# Mutating a helical minibinder against a Mycobacteroides sensor domain-containing protein

The site on this sensor domain-containing protein from Mycobacteroides posed a problem of mixed chemistry. Its strands and loops presented aromatic rings among polar and charged groups, so a binder had to cover nonpolar surface while leaving polar atoms either paired or in water. All structures and binding outcomes described here came from computation, and none was measured experimentally.

Target sequence: MNRRLLALLACTALLAGCGQSVTTTATSSAEPDMSVGPVKPAEIDSLPLTMDELKPIVGDKLFTAYPIERRPSGYGCGTSFPPGWAQFRSARDTGYSNFHVLQEIALYSDPAAAKSAFDQQVKQLNKCSVGHITDQTPTSVTWFSPPSGQTNDGAGGQTRVSANILFYVESSHLYDSAIIAPISDKIESKIVSVA

Starting minibinder, 82 residues: PSKESIEKEKEIFEKAKEKFAKYYKEKTGKDLSDDDTIWAVGDLAEYVDELKKNGKNVSYSSKIDEKIILEFLPIYLEELKQ

Computed backbone of the complex, before any changes:
Amino acid sequence: MNRRLLALLACTALLAGCGQSVTTTATSSAEPDMSVGPVKPAEIDSLPLTMDELKPIVGDKLFTAYPIERRPSGYGCGTSFPPGWAQFRSARDTGYSNFHVLQEIALYSDPAAAKSAFDQQVKQLNKCSVGHITDQTPTSVTWFSPPSGQTNDGAGGQTRVSANILFYVESSHLYDSAIIAPISDKIESKIVSVA
Amino acid sequence: PSKESIEKEKEIFEKAKEKFAKYYKEKTGKDLSDDDTIWAVGDLAEYVDELKKNGKNVSYSSKIDEKIILEFLPIYLEELKQ
Repeated sequence: MNRRLLALLACTALLAGCGQSVTTTATSSAEPDMSVGPVKPAEIDSLPLTMDELKPIVGDKLFTAYPIERRPSGYGCGTSFPPGWAQFRSARDTGYSNFHVLQEIALYSDPAAAKSAFDQQVKQLNKCSVGHITDQTPTSVTWFSPPSGQTNDGAGGQTRVSANILFYVESSHLYDSAIIAPISDKIESKIVSVA
Repeated sequence: PSKESIEKEKEIFEKAKEKFAKYYKEKTGKDLSDDDTIWAVGDLAEYVDELKKNGKNVSYSSKIDEKIILEFLPIYLEELKQ
């Protein structure tokens, strides 16, 4: 955590001048981690958390792992997972009371393509009629769809961009907002470690 | 939820997979892969969840004929009572 903040600050210092060239790197906040190379296609299979990796976060209430899919399974709020990815993995795990955790991971050709896809997703979430954005940074967006009537226990998720990866974590059917960020943090840690 | 409740639902899901694969074999003559069986029992769990929440049908991506899923549904409901 502290290393990312330090890296961002260090990255922003170099362009102002040449005189100057030093402090102008302070302006590159949204693309700042140019030192994090793109994830190679061979590394994508390691990125979804397994049931064993999920257990410290969600406990024993997950007990069924679905087969990994290579295409998006759809996205709430009437949006589609942003197109243009070269590889995709969708991991669905379920359990007690039909509790669901979804992890969707897309590899793009380069970090700029992944960032463009992230910005597209934010635009689509802003048009959402059944939920709303609850938090946003240049590289992360969180949304929530409250229960409506007696047919929905609520759902929510978080999309992040890191290197050339756009990924999404969702909790639904017995919605638990507390697990979303920890799962996303672990996926991002894996991305950073292999990039 | 208690550990006992979680283990009971896990056991029910696993038993439902076994029974559904057997039922599918009897009806179609075909073996069902474990992957397709997971998706099918997942569809059953969604139908039950919809019934508890006032009956709005939600279709899942199982490749299995919905008629076969729905014919098995009473058997699945009986397992839930165990």

In the starting model, binder helix 1 lay against target Phe63 and Tyr96, while helix 2 ran from target Tyr66 and Pro67 to Asn98 and His173. Each candidate carried one mutation and was compared with the template, the best design up to that point. A mutation was carried forward only if it improved predicted binding.

## S5E

S5E, in helix 1, left predicted binding essentially unchanged. Binder Ser5 had rested against target Tyr96, whereas the longer, charged glutamate only grazed that residue. This contact therefore appeared to contribute little, and the starting design remained the template.

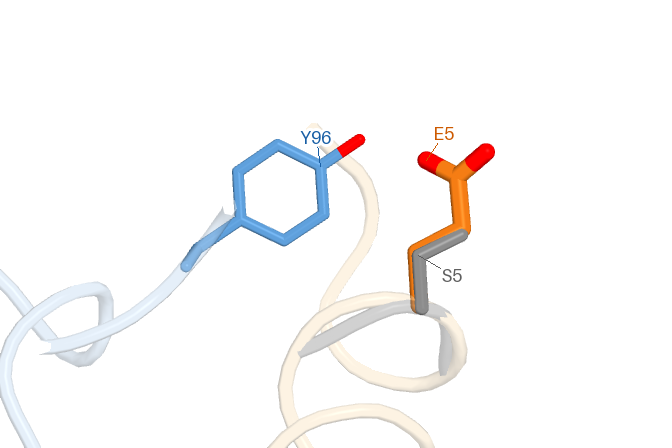
S5E beside target Tyr96, with the old side chain in gray, the new one in orange and the target in blue. Dashes in these pictures mark polar contacts in a single prediction; some don't hold up in repeat predictions, and the text doesn't count them.

## I6S

Computed binding held steady with I6S. Binder Ile6, in helix 1, had contacted target Asp60, Lys61, Phe63 and Tyr96, and serine exchanged this packing for a hydrogen bond to the Asp60 backbone. The binder shifted, bringing its Pro1 against target Lys61 and its Phe13 against target Thr94. These gains may have offset the lost nonpolar surface.

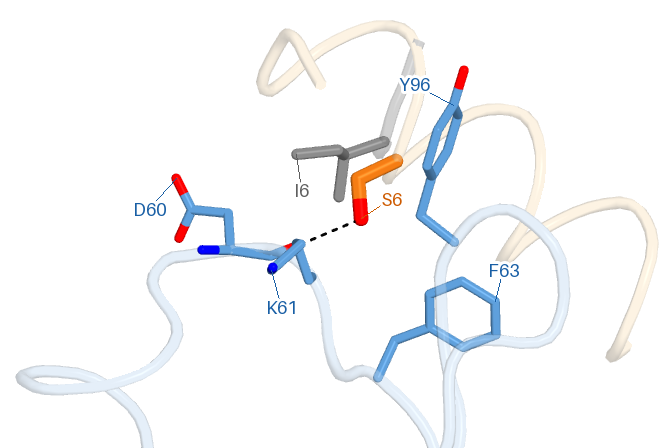
I6S with target Asp60, Lys61, Phe63 and Tyr96.

## W39Y

The helix 2 mutation W39Y made no appreciable difference to predicted binding. Binder Trp39 had lain against target Tyr66, Pro67, Glu69 and Arg92. Tyrosine kept the Tyr66 and Pro67 contacts, lost Arg92, and formed hydrogen bonds to Glu69 and the Pro67 backbone. Elsewhere, binder Pro1 met target Lys61, and binder Glu46 gained a hydrogen bond to target His100. The new bonds may have done little more than replace bonds to water.

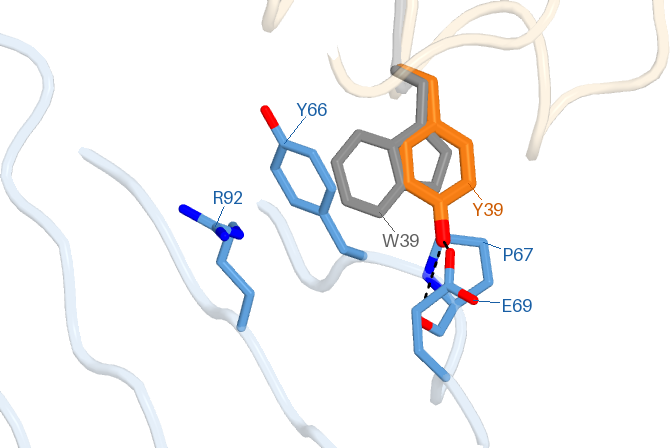
W39Y with target Tyr66, Pro67, Glu69 and Arg92.

## E9V

With E9V, predicted binding was far weaker. Binder Glu9, in helix 1, had packed against target Phe63 and Tyr96 while hydrogen bonding to the backbone of Ser97. The candidate could not be placed reliably on the target, so its contacts were unknown. Valine is short and has no polar tip, which suggested that the position needed glutamate's reach, its hydrogen bond or both.

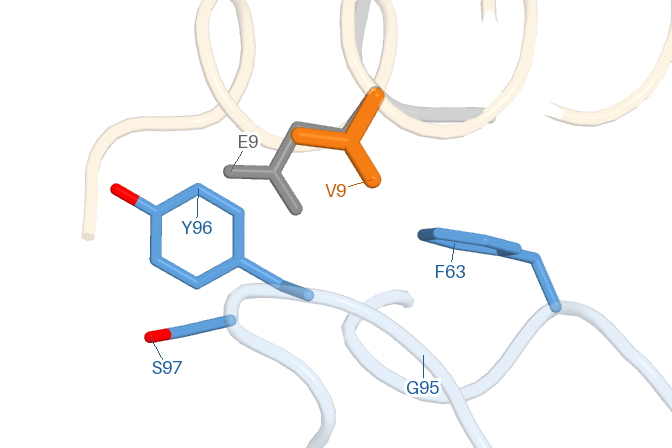
E9V laid onto the template's pose, with target Phe63, Gly95, Tyr96 and Ser97.

## K10F

K10F sent computed binding down sharply. Binder Lys10, in helix 1, had leaned on target Phe63, as the hydrocarbon stem of a lysine can. Although two phenyl rings can pack well together, no dependable binding arrangement emerged. A rigid ring may have fitted poorly where a flexible chain had lain.

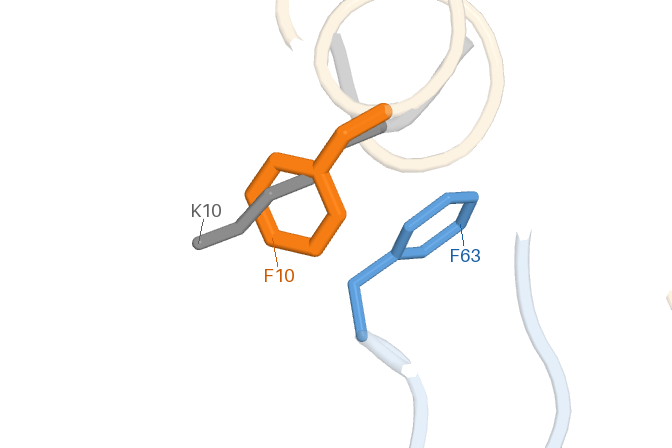
K10F overlaid on the template's pose, next to target Phe63.

## D35W

Predicted binding was much weaker after D35W. In the template, binder Asp35 of helix 2 touched target Pro67, but with tryptophan the binder's placement became uncertain. The bulky indole may have crowded this target loop, although loss of the negative charge could also have mattered.

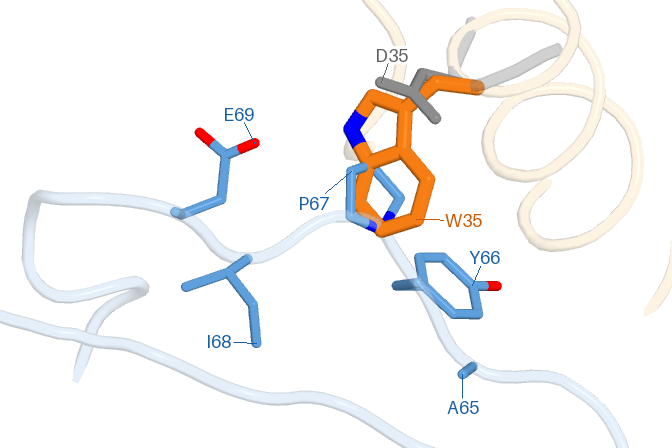
D35W laid onto the template's pose, with target Ala65, Tyr66, Pro67, Ile68 and Glu69.

## E46Y

Computed binding went down with E46Y. Binder Glu46, in helix 2, had formed hydrogen bonds to target Asn98 and His173 and also packed against the latter. Tyrosine retained that packing but neither bond, and the binder moved on the target. Contact with the histidine thus seemed insufficient without the carboxylate's polar interactions.

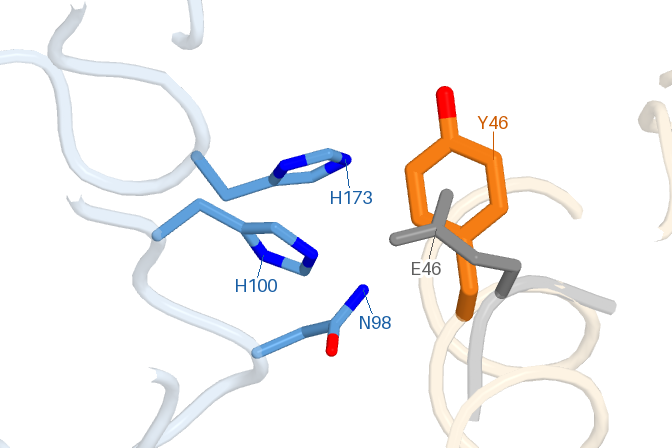
E46Y with target Asn98, His100 and His173, the old binder laid onto the new pose.

## K10W

K10W greatly weakened predicted binding. The template's contact between binder Lys10 and target Phe63 gave way to a model too uncertain to interpret. Together with K10F, this suggested that the position suited a slender, flexible side chain with a charged end better than an aromatic one.

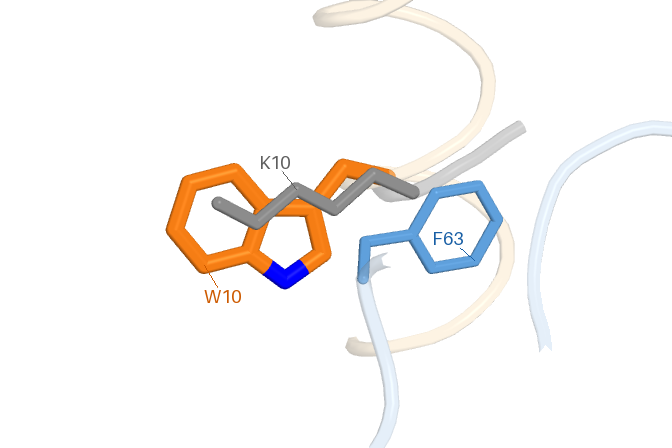
K10W superimposed on the template's pose, beside target Phe63.

## Y60Q

Y60Q, in helix 3, left computed binding about level. Neither binder Tyr60 nor the glutamine replacing it made a persistent target contact in this comparison, consistent with the small effect of trading a ring for an amide.

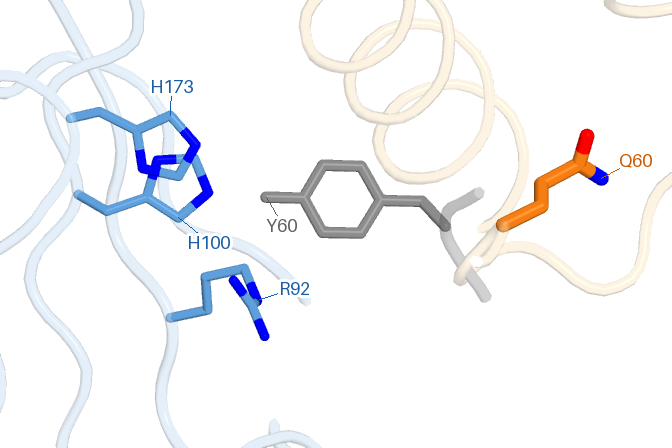
Y60Q with target Arg92, His100 and His173.

## E9T

E9T caused a large drop in computed binding. Like binder Glu9, threonine packed against target Phe63 and Tyr96, but the hydrogen bond to the target's Ser97 backbone disappeared and the binder shifted. Because the aromatic contacts survived, the result pointed to that bond as important. Threonine's short reach and lower helix propensity, both shared with valine, could have contributed.

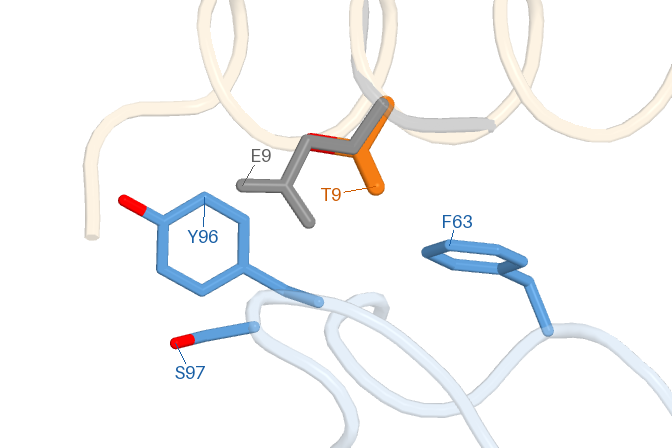
E9T with target Phe63, Tyr96 and Ser97, the old binder laid onto the new pose.

## K67D

Predicted binding was stronger with K67D, and this candidate became the template. Neither lysine nor aspartate at this helix 4 position held a steady contact with the target. The binder settled differently, and its Pro1 gained contact with target Lys61. That contact had also appeared with I6S and W39Y without a net benefit, so it was not a sufficient explanation. The charge reversal may have acted indirectly.

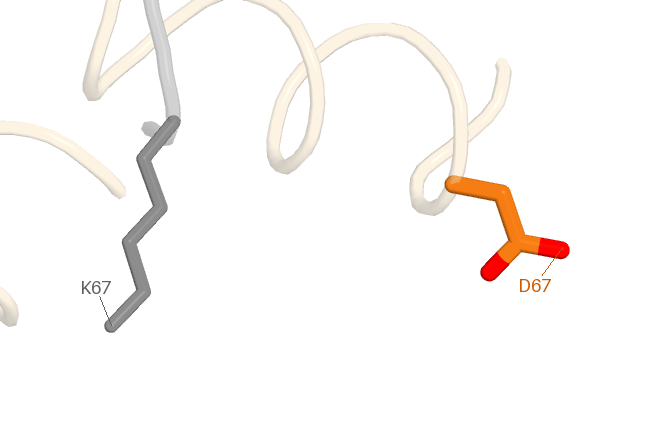
K67D, the old binder laid onto the new pose, with no target residue close enough to draw.

## I6K

On the new template, I6K made predicted binding far weaker. Binder Ile6 had sat among target Asp60, Lys61, Phe63 and Tyr96, and the lysine candidate yielded no trustworthy complex. Since serine had been tolerated earlier, lost packing alone was an unlikely cause. A long, positive side chain may have been unfavorable beside target Lys61 and the rings, despite the nearby Asp60.

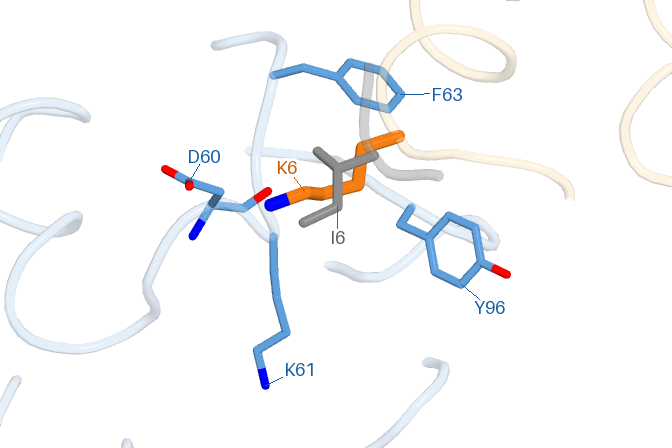
I6K with target Asp60, Lys61, Phe63 and Tyr96.

## K52L

K52L lowered computed binding. Binder Lys52, in helix 2, had touched target Thr151 in the template, whereas the shorter leucine made no lasting contact. The binder shifted, and its Lys53 formed a salt bridge with target Asp153. This ion pair apparently did not make up for the lost contact or the altered fit.

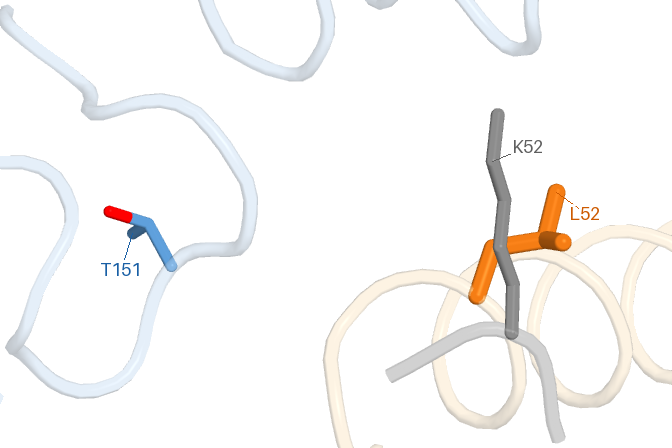
K52L beside target Thr151.

## K63L

Computed binding went up with K63L, which joined K67D in the template. Binder position 63, in helix 3, had no stable target contact before or after, so the contacts did not explain the gain. Leucine may have improved packing within the binder, or the removal of another positive charge may have helped.

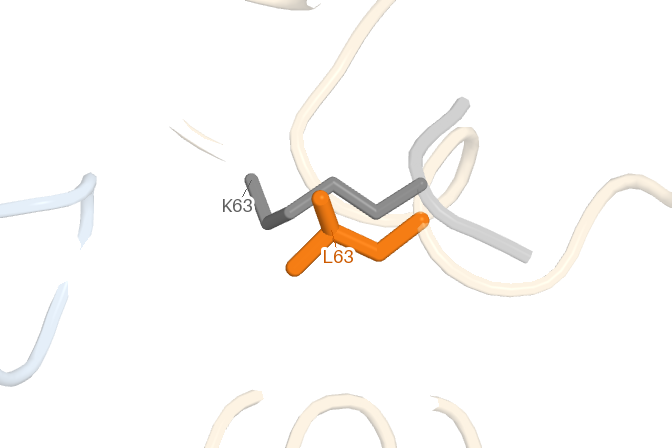
K63L, with no target residue near enough to be shown.

## E7K

E7K had no notable effect on predicted binding and was not retained. Although binder position 7 lay in helix 1 next to Ile6, neither glutamate nor lysine engaged the target consistently. The side chain probably faced solvent, where either charge could be accommodated.

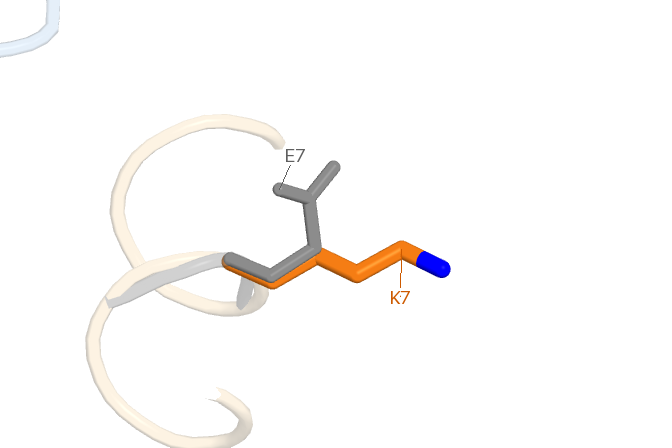
E7K, with no target residue within drawing distance.

## W39N

With W39N, computed binding stayed about the same, and the template kept its tryptophan. Binder Trp39 had covered target Tyr66, Pro67 and Glu69, while the small, polar asparagine touched only Pro67. Taken with W39Y, this implied that the indole contributed less than its broad contact suggested.

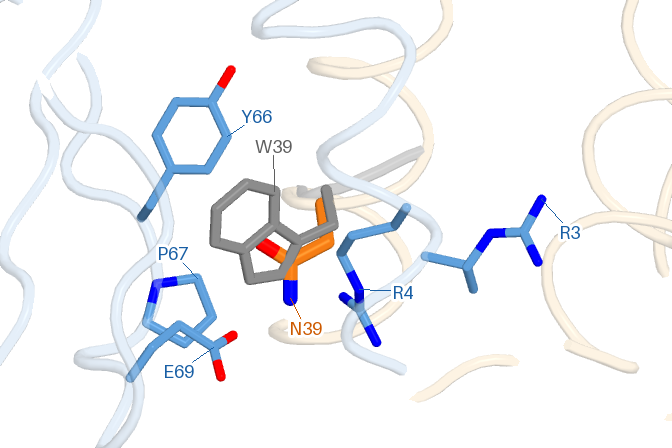
W39N with target Arg3, Arg4, Tyr66, Pro67 and Glu69.

## E9L

Predicted binding fell steeply with E9L. Binder Glu9 had contacted target Phe63, Tyr96 and the Ser97 backbone, but the leucine candidate could not be positioned with confidence. Leucine favors helices and packs well against rings, so poor helix formation was unlikely to explain all three losses at this position. Their common feature was removal of a carboxylate able to reach the target backbone.

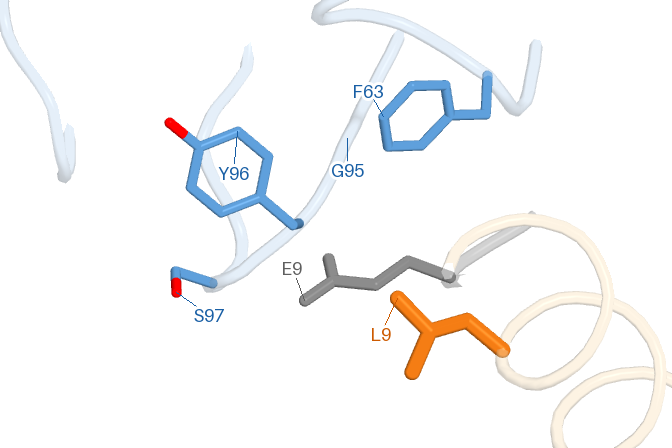
E9L laid onto the template's pose, with target Phe63, Gly95, Tyr96 and Ser97.

## K67D and K63L together

The best design carried K67D and K63L. Its predicted binding was far stronger than that of the starting design, and its interface was modelled with confidence, although neither mutated residue steadily contacted the target.

Final sequence: PSKESIEKEKEIFEKAKEKFAKYYKEKTGKDLSDDDTIWAVGDLAEYVDELKKNGKNVSYSSLIDEDIILEFLPIYLEELKQ

Helices 1 and 2 still supplied most of the interface. In the final model, binder Asp49 also formed a hydrogen bond to target Asn98, while binder Lys53, Tyr60 and Phe72 touched target Thr151, Ser97 and Leu6, respectively.

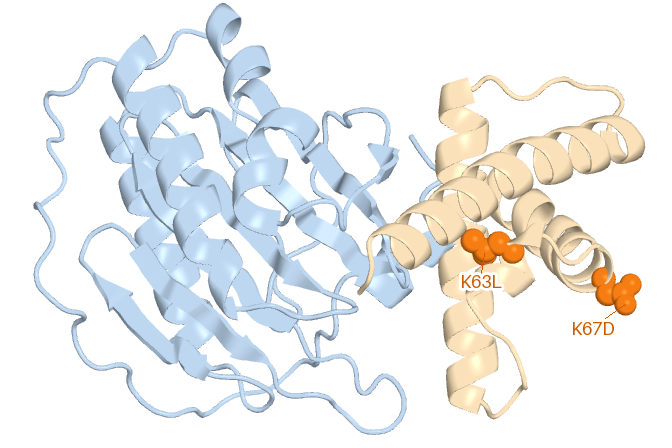
The final complex, with the target in pale blue, the binder in pale orange and the K63L and K67D side chains as orange spheres.

## What the target wanted from a binder

The predictions most clearly favored glutamate at binder position 9, lying against target Phe63 and Tyr96 and bonding to the Ser97 backbone. They also preferred a flexible lysine at position 10 beside target Phe63, a small aspartate at 35 beside target Pro67, a hydrogen-bonding glutamate at 46 facing target Asn98 and His173, and lysine over leucine at 52. Binder position 6 accepted isoleucine or serine, and positions 5, 7, 39 and 60 tolerated the mutations tried. Binder Phe13 and Ile38 supplied nonpolar packing, but their importance was not tested.

The changes to avoid, according to the predictions, were removing the carboxylate at binder position 9, placing aromatic rings at 10, 35 or 46, and putting lysine at 6. Computed binding was best when the existing contact residues were preserved and the binder's lysines at 63 and 67, away from direct contact, became leucine and aspartate, respectively.